The starting design was a 113-residue nanobody (VHH) modelled against a loop-rich surface of a GerMN domain-containing protein from Spirochaetota. Every structure and binding outcome described here came from computation rather than experiment.

Target sequence: MKIYLSKFDENSGLSLISTYRVLNLGDAPLTSTISALLKGPTSEEQNNDIITNVPGNTFLRSIYVKEGVAYIDLSENFENNPYGRESTVLQLKQIVYTATEFSSVKAVQFLINGKIKAYIGGDGVIISKPLKRNDFS

Starting design: EVQLVESGGGVVQPGGSLRLSCVASRIISRIGYIAWYRQTPGNQRDWLATIRFGDYTSYADSVKGRFTVSRDNAKNTVYLQMNSLRPEDTALYYCRDMLKGYWGQGTLVTVSS

Folding the sequences together gives this model.
Amino acid sequence: MKIYLSKFDENSGLSLISTYRVLNLGDAPLTSTISALLKGPTSEEQNNDIITNVPGNTFLRSIYVKEGVAYIDLSENFENNPYGRESTVLQLKQIVYTATEFSSVKAVQFLINGKIKAYIGGDGVIISKPLKRNDFS
Amino acid sequence: EVQLVESGGGVVQPGGSLRLSCVASRIISRIGYIAWYRQTPGNQRDWLATIRFGDYTSYADSVKGRFTVSRDNAKNTVYLQMNSLRPEDTALYYCRDMLKGYWGQGTLVTVSS
């Protein structure tokens, strides 16, 4: 499965990068894939400057898909990104791009502890509505 | 000019311990996303351990249980405590700011009898 993380490059700074996991997807492939993303980069990926902008100790609470929107409910630590807008945008992009690799998913609605929030991060990135890849262009 | 400065390297016998320090300059002192790497001649750098905001830590399998990363925000310092050192731990040790890409100069650790 393709997942999205972040990478530092000396010329372009932090950016989104795709990488792969070999997963036993079972009967919940989207859940398995998002859970793998939340574990962060492997040792080999870290040797290649791959990092995550998703805060540590972020747990997946639930996922369901309705009318092309994945409703992804995350634990409180998802809000705890102190690194400013660029990092917060990548935090969201990592999940949106990963979820929208599934043909049944066109957008992601974030929830935190079961609630839709207006924004996330110190710079107030709006998450009140479903986000799609083009919302980051 | 931005600096990360490692210190605490030296010569130690097998089974010994060392504590490395990574002191951040003014602009990266509060980033809190710091990793330790090591490098032997002719090889690429190997990731060892990371500490992130909230003191969330992770470790490479090769050092898990022997190495501990921690930090003191008041001193803008990240530590790598290295216990039960082995000859294969001999390397140049670097810290890195993972969000901005800055490297320290490295500190040499030699484990030999």

Residues are numbered sequentially along each chain, not by an antibody scheme. Binder Tyr33, in CDR1, lay against target Ile51 and Tyr83 and hydrogen-bonded to the backbone of target Thr52. Binder Ile31, Phe53 and Leu99 also gathered around target Tyr83. In CDR3, Arg96 formed a salt bridge with target Asp49, and Met98 covered target Ile51. Framework residues Tyr37 and Trp47, with CDR2 Thr50, engaged the target helix carrying Gln46. This design was the first running best.

## Trial 1

The CDR3 mutations R96I, K100M and G101D were predicted to be severely damaging. No reliable pose emerged. Binder Lys100 and Gly101 had only grazed target Phe8, so losing the salt bridge to target Asp49 was a plausible, though not isolated, cause.

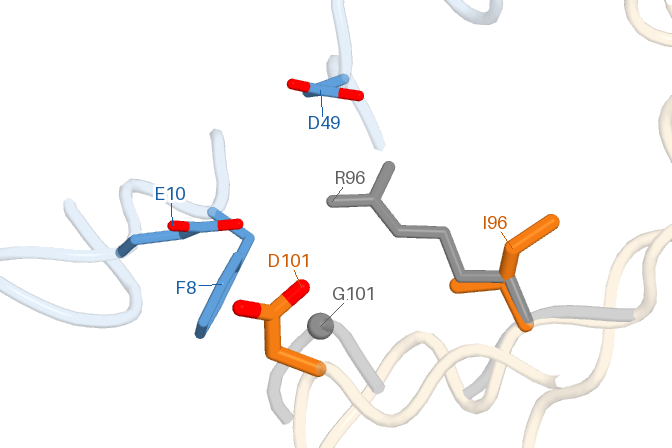
R96I and G101D overlaid on the earlier pose near target Phe8, Glu10 and Asp49, with old side chains gray, new ones orange and target residues blue. Only one of the repeated predictions is pictured each time, with dashes for its possible hydrogen bonds; a bond that most other predictions lack is treated as absent in the text.

## Trial 2

With F53Q and S58D in CDR2, predicted affinity rose, and this variant became the running best. Binder Phe53 had rested on target Pro82 and Tyr83; glutamine lay against target Pro55 and Tyr83 and hydrogen-bonded to the target backbone at Thr52 and Gly56. Binder Asp58 turned a marginal contact with target Gln46 into a hydrogen bond. Either set of polar contacts may have helped.

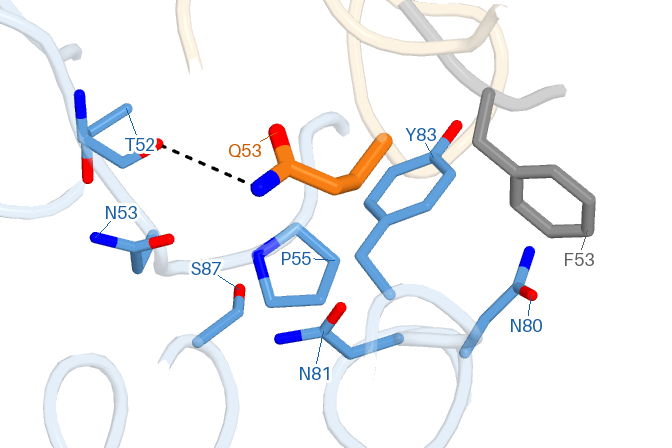
F53Q beside target Thr52, Pro55 and Tyr83.

## Trial 3

R30A in CDR1 and Y56Q in CDR2 weakened predicted binding. Alanine gave up the packing of binder Arg30 against target Pro82 and Tyr83, and binder Tyr37 lost its bond to target Gln46. A new hydrogen bond from binder Gln56 to the target Asn57 backbone apparently did not compensate.

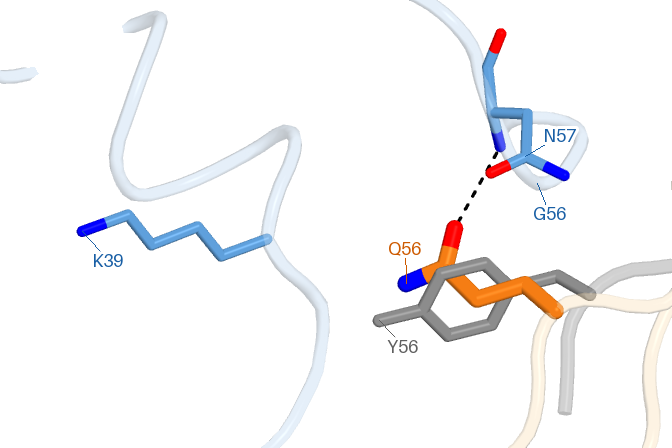
Y56Q beside target Gly56 and Asn57.

## Trial 4

G32L in CDR1 and Q53T in CDR2 were predicted to be tolerated, without displacing the running best. Leucine lost the backbone hydrogen bond from binder Gly32 to target Tyr83. Threonine, shorter than glutamine but still polar, bonded to target Gly56 and added packing against target Pro82, perhaps offsetting the loss.

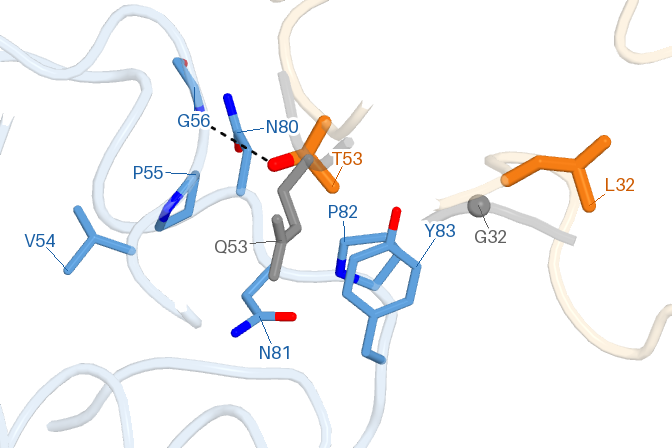
Q53T and G32L near target Gly56, Pro82 and Tyr83.

## Trial 5

Y33I in CDR1 and R52L in CDR2 made the design far less likely to bind, by the model. It could not be placed with confidence. Binder Tyr33 and Arg52 had hydrogen-bonded to the target backbone at Thr52 and Val54, respectively, which aliphatic side chains cannot do.

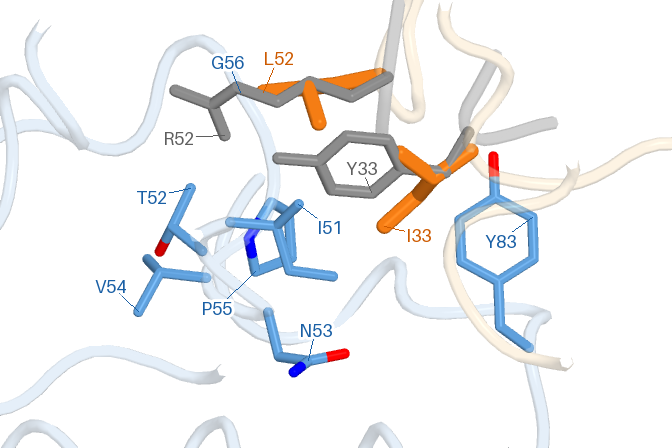
R52L and Y33I near target Ile51, Thr52 and Val54.

## Trial 6

G32S, Y33R and Q53I were predicted to destabilize the complex greatly. The binding geometry became uncertain. All three original residues had hydrogen-bonded to the target, and flexible, charged arginine may have been a poor substitute for an aromatic ring against target Ile51.

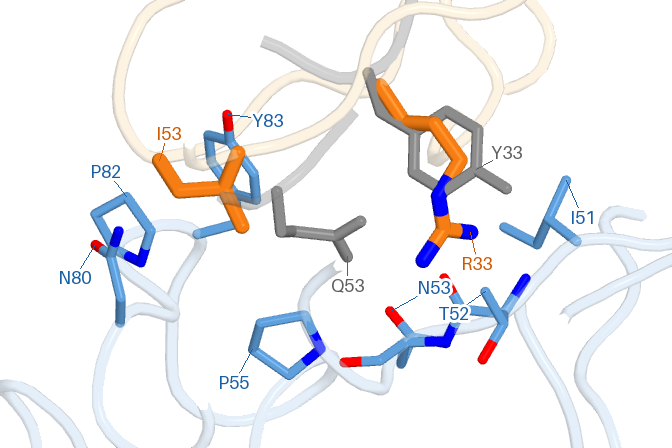
Q53I and Y33R overlaid on the earlier pose near target Ile51, Pro55 and Tyr83.

## Trial 7

Predicted affinity fell steeply with Y33R, Y56D and G101S, one mutation in each CDR. Again no dependable pose was found. The binder lost two rings, which had covered target Ile51 and Gly56; the overlap with trial 6 cast suspicion on Y33R.

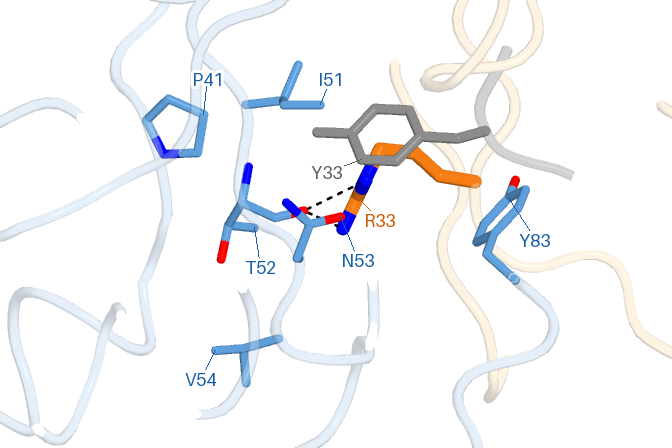
Y33R near target Ile51, Thr52 and Tyr83.

## Trial 8

Y33K, paired with L99M in CDR3, was predicted to be highly damaging. The model settled on no clear pose. Methionine preserved the hydrophobic character that leucine had offered target Tyr83, so placing lysine beside nonpolar target Ile51 seemed the likelier problem.

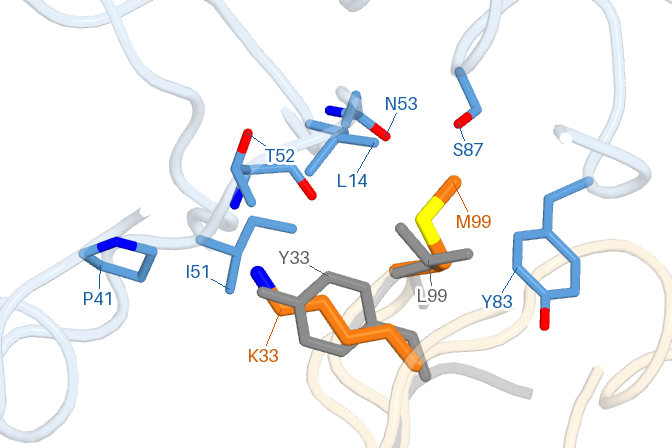
L99M and Y33K overlaid on the earlier pose near target Ile51 and Tyr83.

## Trial 9

Q53Y, with M98A in CDR3, left predicted affinity about level, and the running best stood. Tyrosine exchanged glutamine's bonds to the target backbone for packing across target Asn80, Pro82 and Tyr83. This may have balanced alanine's withdrawal from target Ile51.

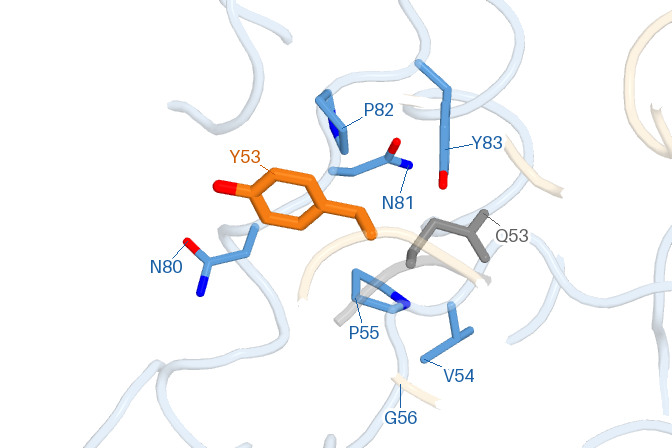
Q53Y beside target Asn80, Pro82 and Tyr83.

## Trial 10

After Y33S and G101N, predicted binding was much weaker. Serine reproduced neither tyrosine's packing on target Ile51 nor its bond to target Thr52, although binder Asn101 gained contact with target Phe8. A hydroxyl at binder position 33 seemed insufficient without the ring's reach and surface.

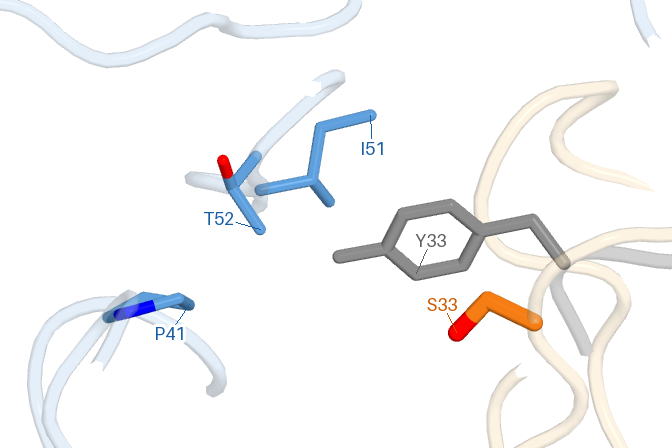
Y33S near target Pro41, Ile51 and Thr52.

## Trial 11

The CDR3 pair R96Y and L99N sharply lowered predicted affinity. No convincing complex formed. Tyrosine could not supply the charge that had paired with target Asp49, and asparagine replaced a hydrophobic partner of target Tyr83; either change could have been responsible.

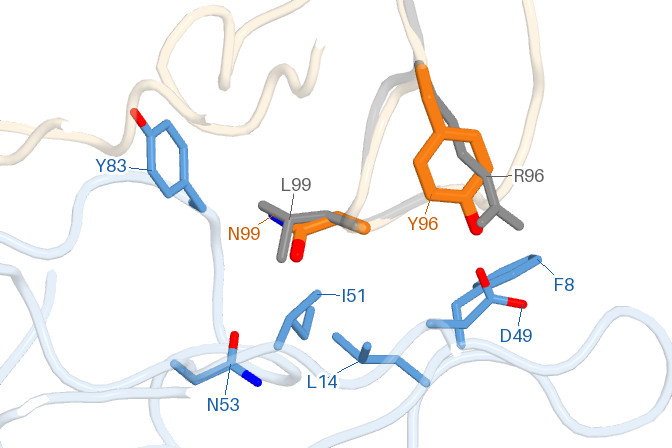
L99N and R96Y overlaid on the earlier pose near target Asp49 and Tyr83.

## Trial 12

G32T, R96L and K100R were predicted to be strongly destabilizing. The pose was unresolved, as with both earlier replacements of binder Arg96. An arginine at binder position 100 apparently could not stand in for the one facing target Asp49.

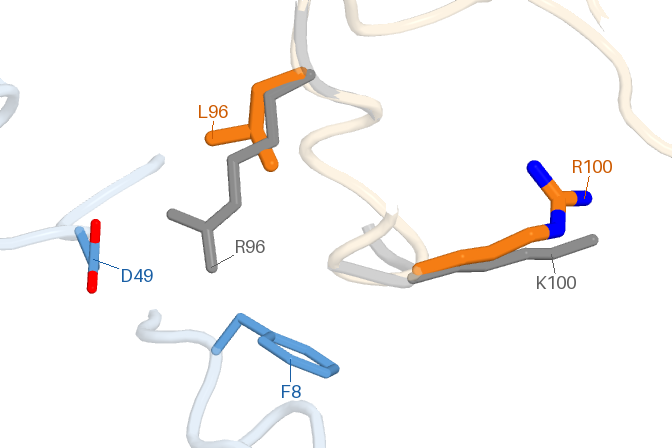
R96L and K100R overlaid on the earlier pose near target Phe8 and Asp49.

## Trial 13

Y56I and L99M were predicted to be advantageous and joined F53Q and S58D in the running best. Isoleucine touched target Gly56 more lightly than tyrosine had, while methionine maintained the packing against target Tyr83. In the framework, Tyr37 switched its hydrogen bond from target Gln46 to Asp49, and Trp47 traded hydrogen bonds for packing on target Asn47. The gain may have reflected this resettling. The result also supported Y33K as the main liability in trial 8.

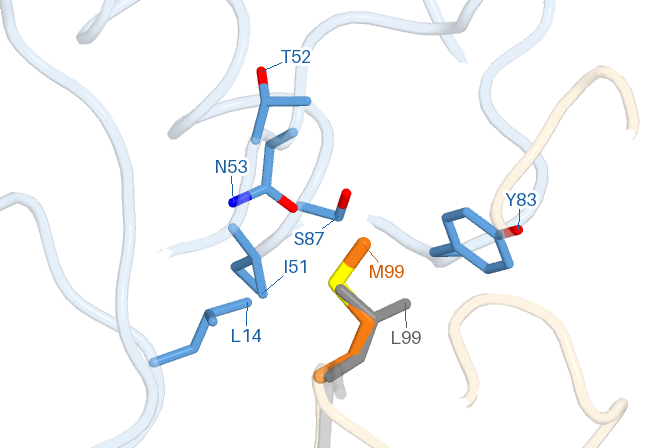
L99M near target Leu14, Ile51 and Tyr83.

## Trial 14

Y33V, I56Q and K100E caused a large fall in predicted affinity. Binder Val33 made a backbone bond to target Tyr83 but lacked tyrosine's contacts with target Ile51 and Thr52, probably the main loss. Binder Gln56 bonded to target Asn57, as in trial 3, and binder Glu100 stayed peripheral.

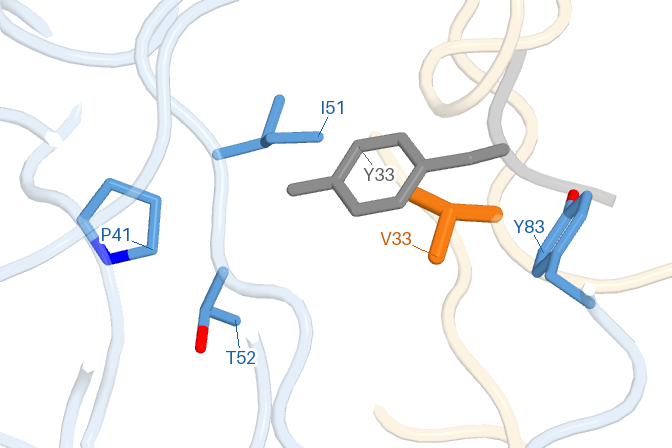
Y33V near target Ile51, Thr52 and Tyr83.

## Trial 15

With D58G and Y59R in CDR2, the design was less likely to bind, by the model. Glycine removed the hydrogen bond from binder Asp58 to target Gln46, which may have outweighed a backbone bond gained between binder Arg59 and target Ser43.

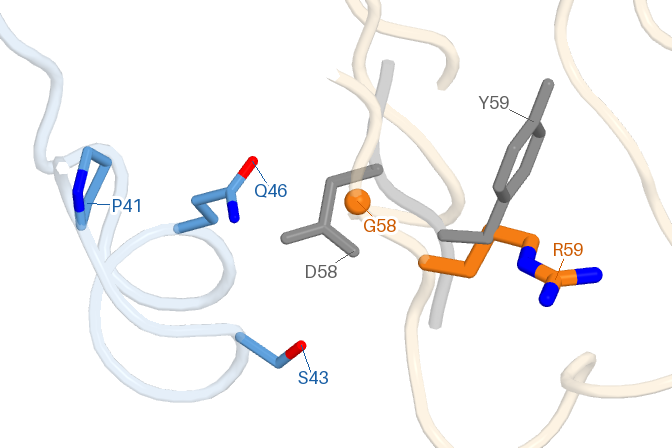
D58G and Y59R beside target Ser43 and Gln46.

## Trial 16

Combining G32L, Q53T and M98A weakened predicted binding. The mutations removed, respectively, a bond to target Tyr83, a bond to target Asn80, and packing against target Asp49 and Ile51. Each had appeared in a tolerated variant, suggesting that the losses accumulated or mattered more in the newer running best.

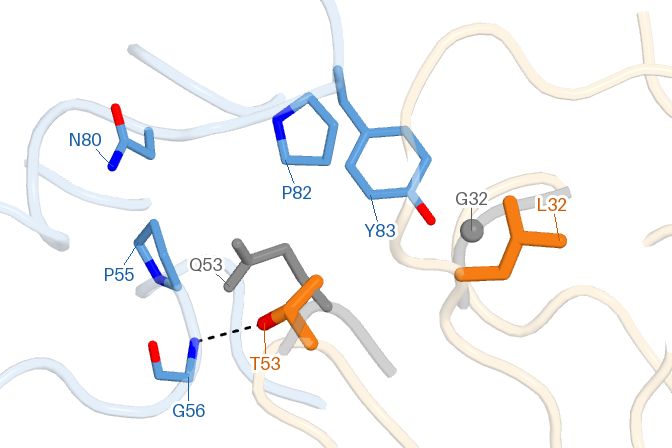
Q53T and G32L near target Gly56, Asn80 and Tyr83.

## Trial 17

The CDR1 mutations I28S, S29V and R30E strengthened predicted binding and were carried into the running best. None of these positions consistently touched the target immediately before or after the change, so the contacts did not explain the gain.

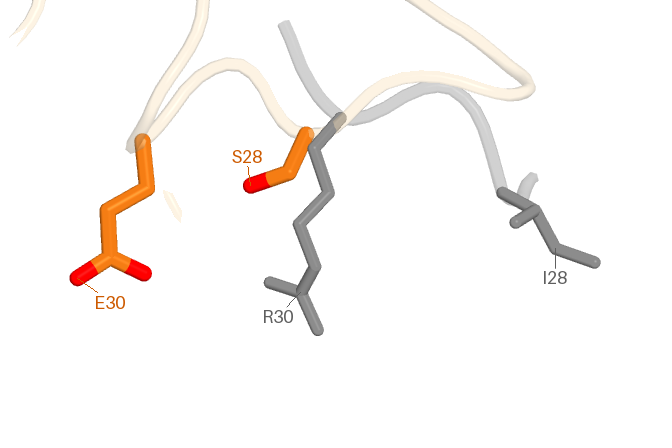
R30E and I28S, with the old binder overlaid on the new pose and no target residue close enough to draw.

## Trial 18

I31V in CDR1 and G101Y in CDR3 were predicted to be damaging. Valine kept the packing on target Pro82 but lost the backbone bond to target Tyr83. Tyrosine reached target Phe8 and Glu10, yet binder Tyr37 and Met98 no longer packed against target Asp49. The new peripheral contacts apparently did not repay these losses.

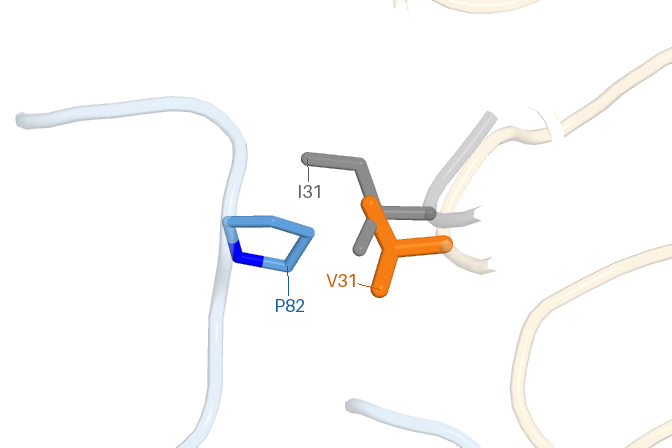
I31V beside target Pro82.

## Final design and interface preferences

The overall best came from trial 17 and carried I28S, S29V, R30E, F53Q, Y56I, S58D and L99M. Its predicted binding was far stronger than that of the starting design, and its interface was modelled with confidence.

Final design: EVQLVESGGGVVQPGGSLRLSCVASRISVEIGYIAWYRQTPGNQRDWLATIRQGDITDYADSVKGRFTVSRDNAKNTVYLQMNSLRPEDTALYYCRDMMKGYWGQGTLVTVSS

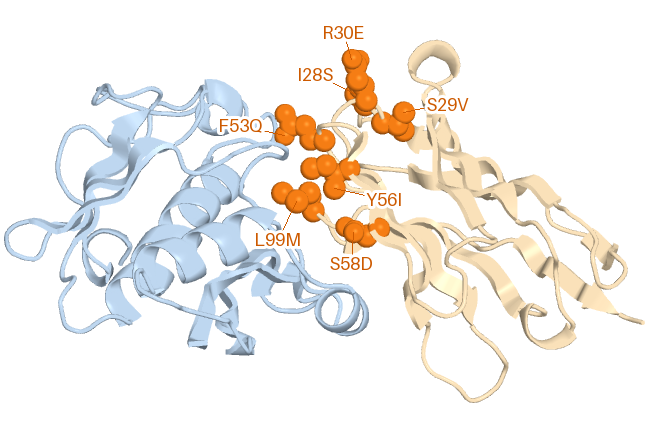
The final complex, with the target pale blue, the binder pale orange and side chains that differ from the start as orange spheres.

The predictions chiefly favored two binder residues: Tyr33, whose ring and hydroxyl suited target Ile51 and the Thr52 backbone, and Arg96, whose charge matched target Asp49. Every variant replacing either fared far worse, although each carried other mutations too.

Around these, the predictions favored hydrophobic binder residues at 31, 98 and 99, facing target Pro82, Ile51 and Tyr83, and a hydrogen-bond acceptor such as Asp58 facing target Gln46. Binder Tyr37, Trp47 and Thr50 also supported the interface but were never varied. Binder position 53 accommodated glutamine, tyrosine or, in one setting, threonine, while position 56 accommodated isoleucine. The changes to avoid were aliphatic, small or charged residues at binder position 33, loss of positive charge at 96, and giving up several supporting contacts at once.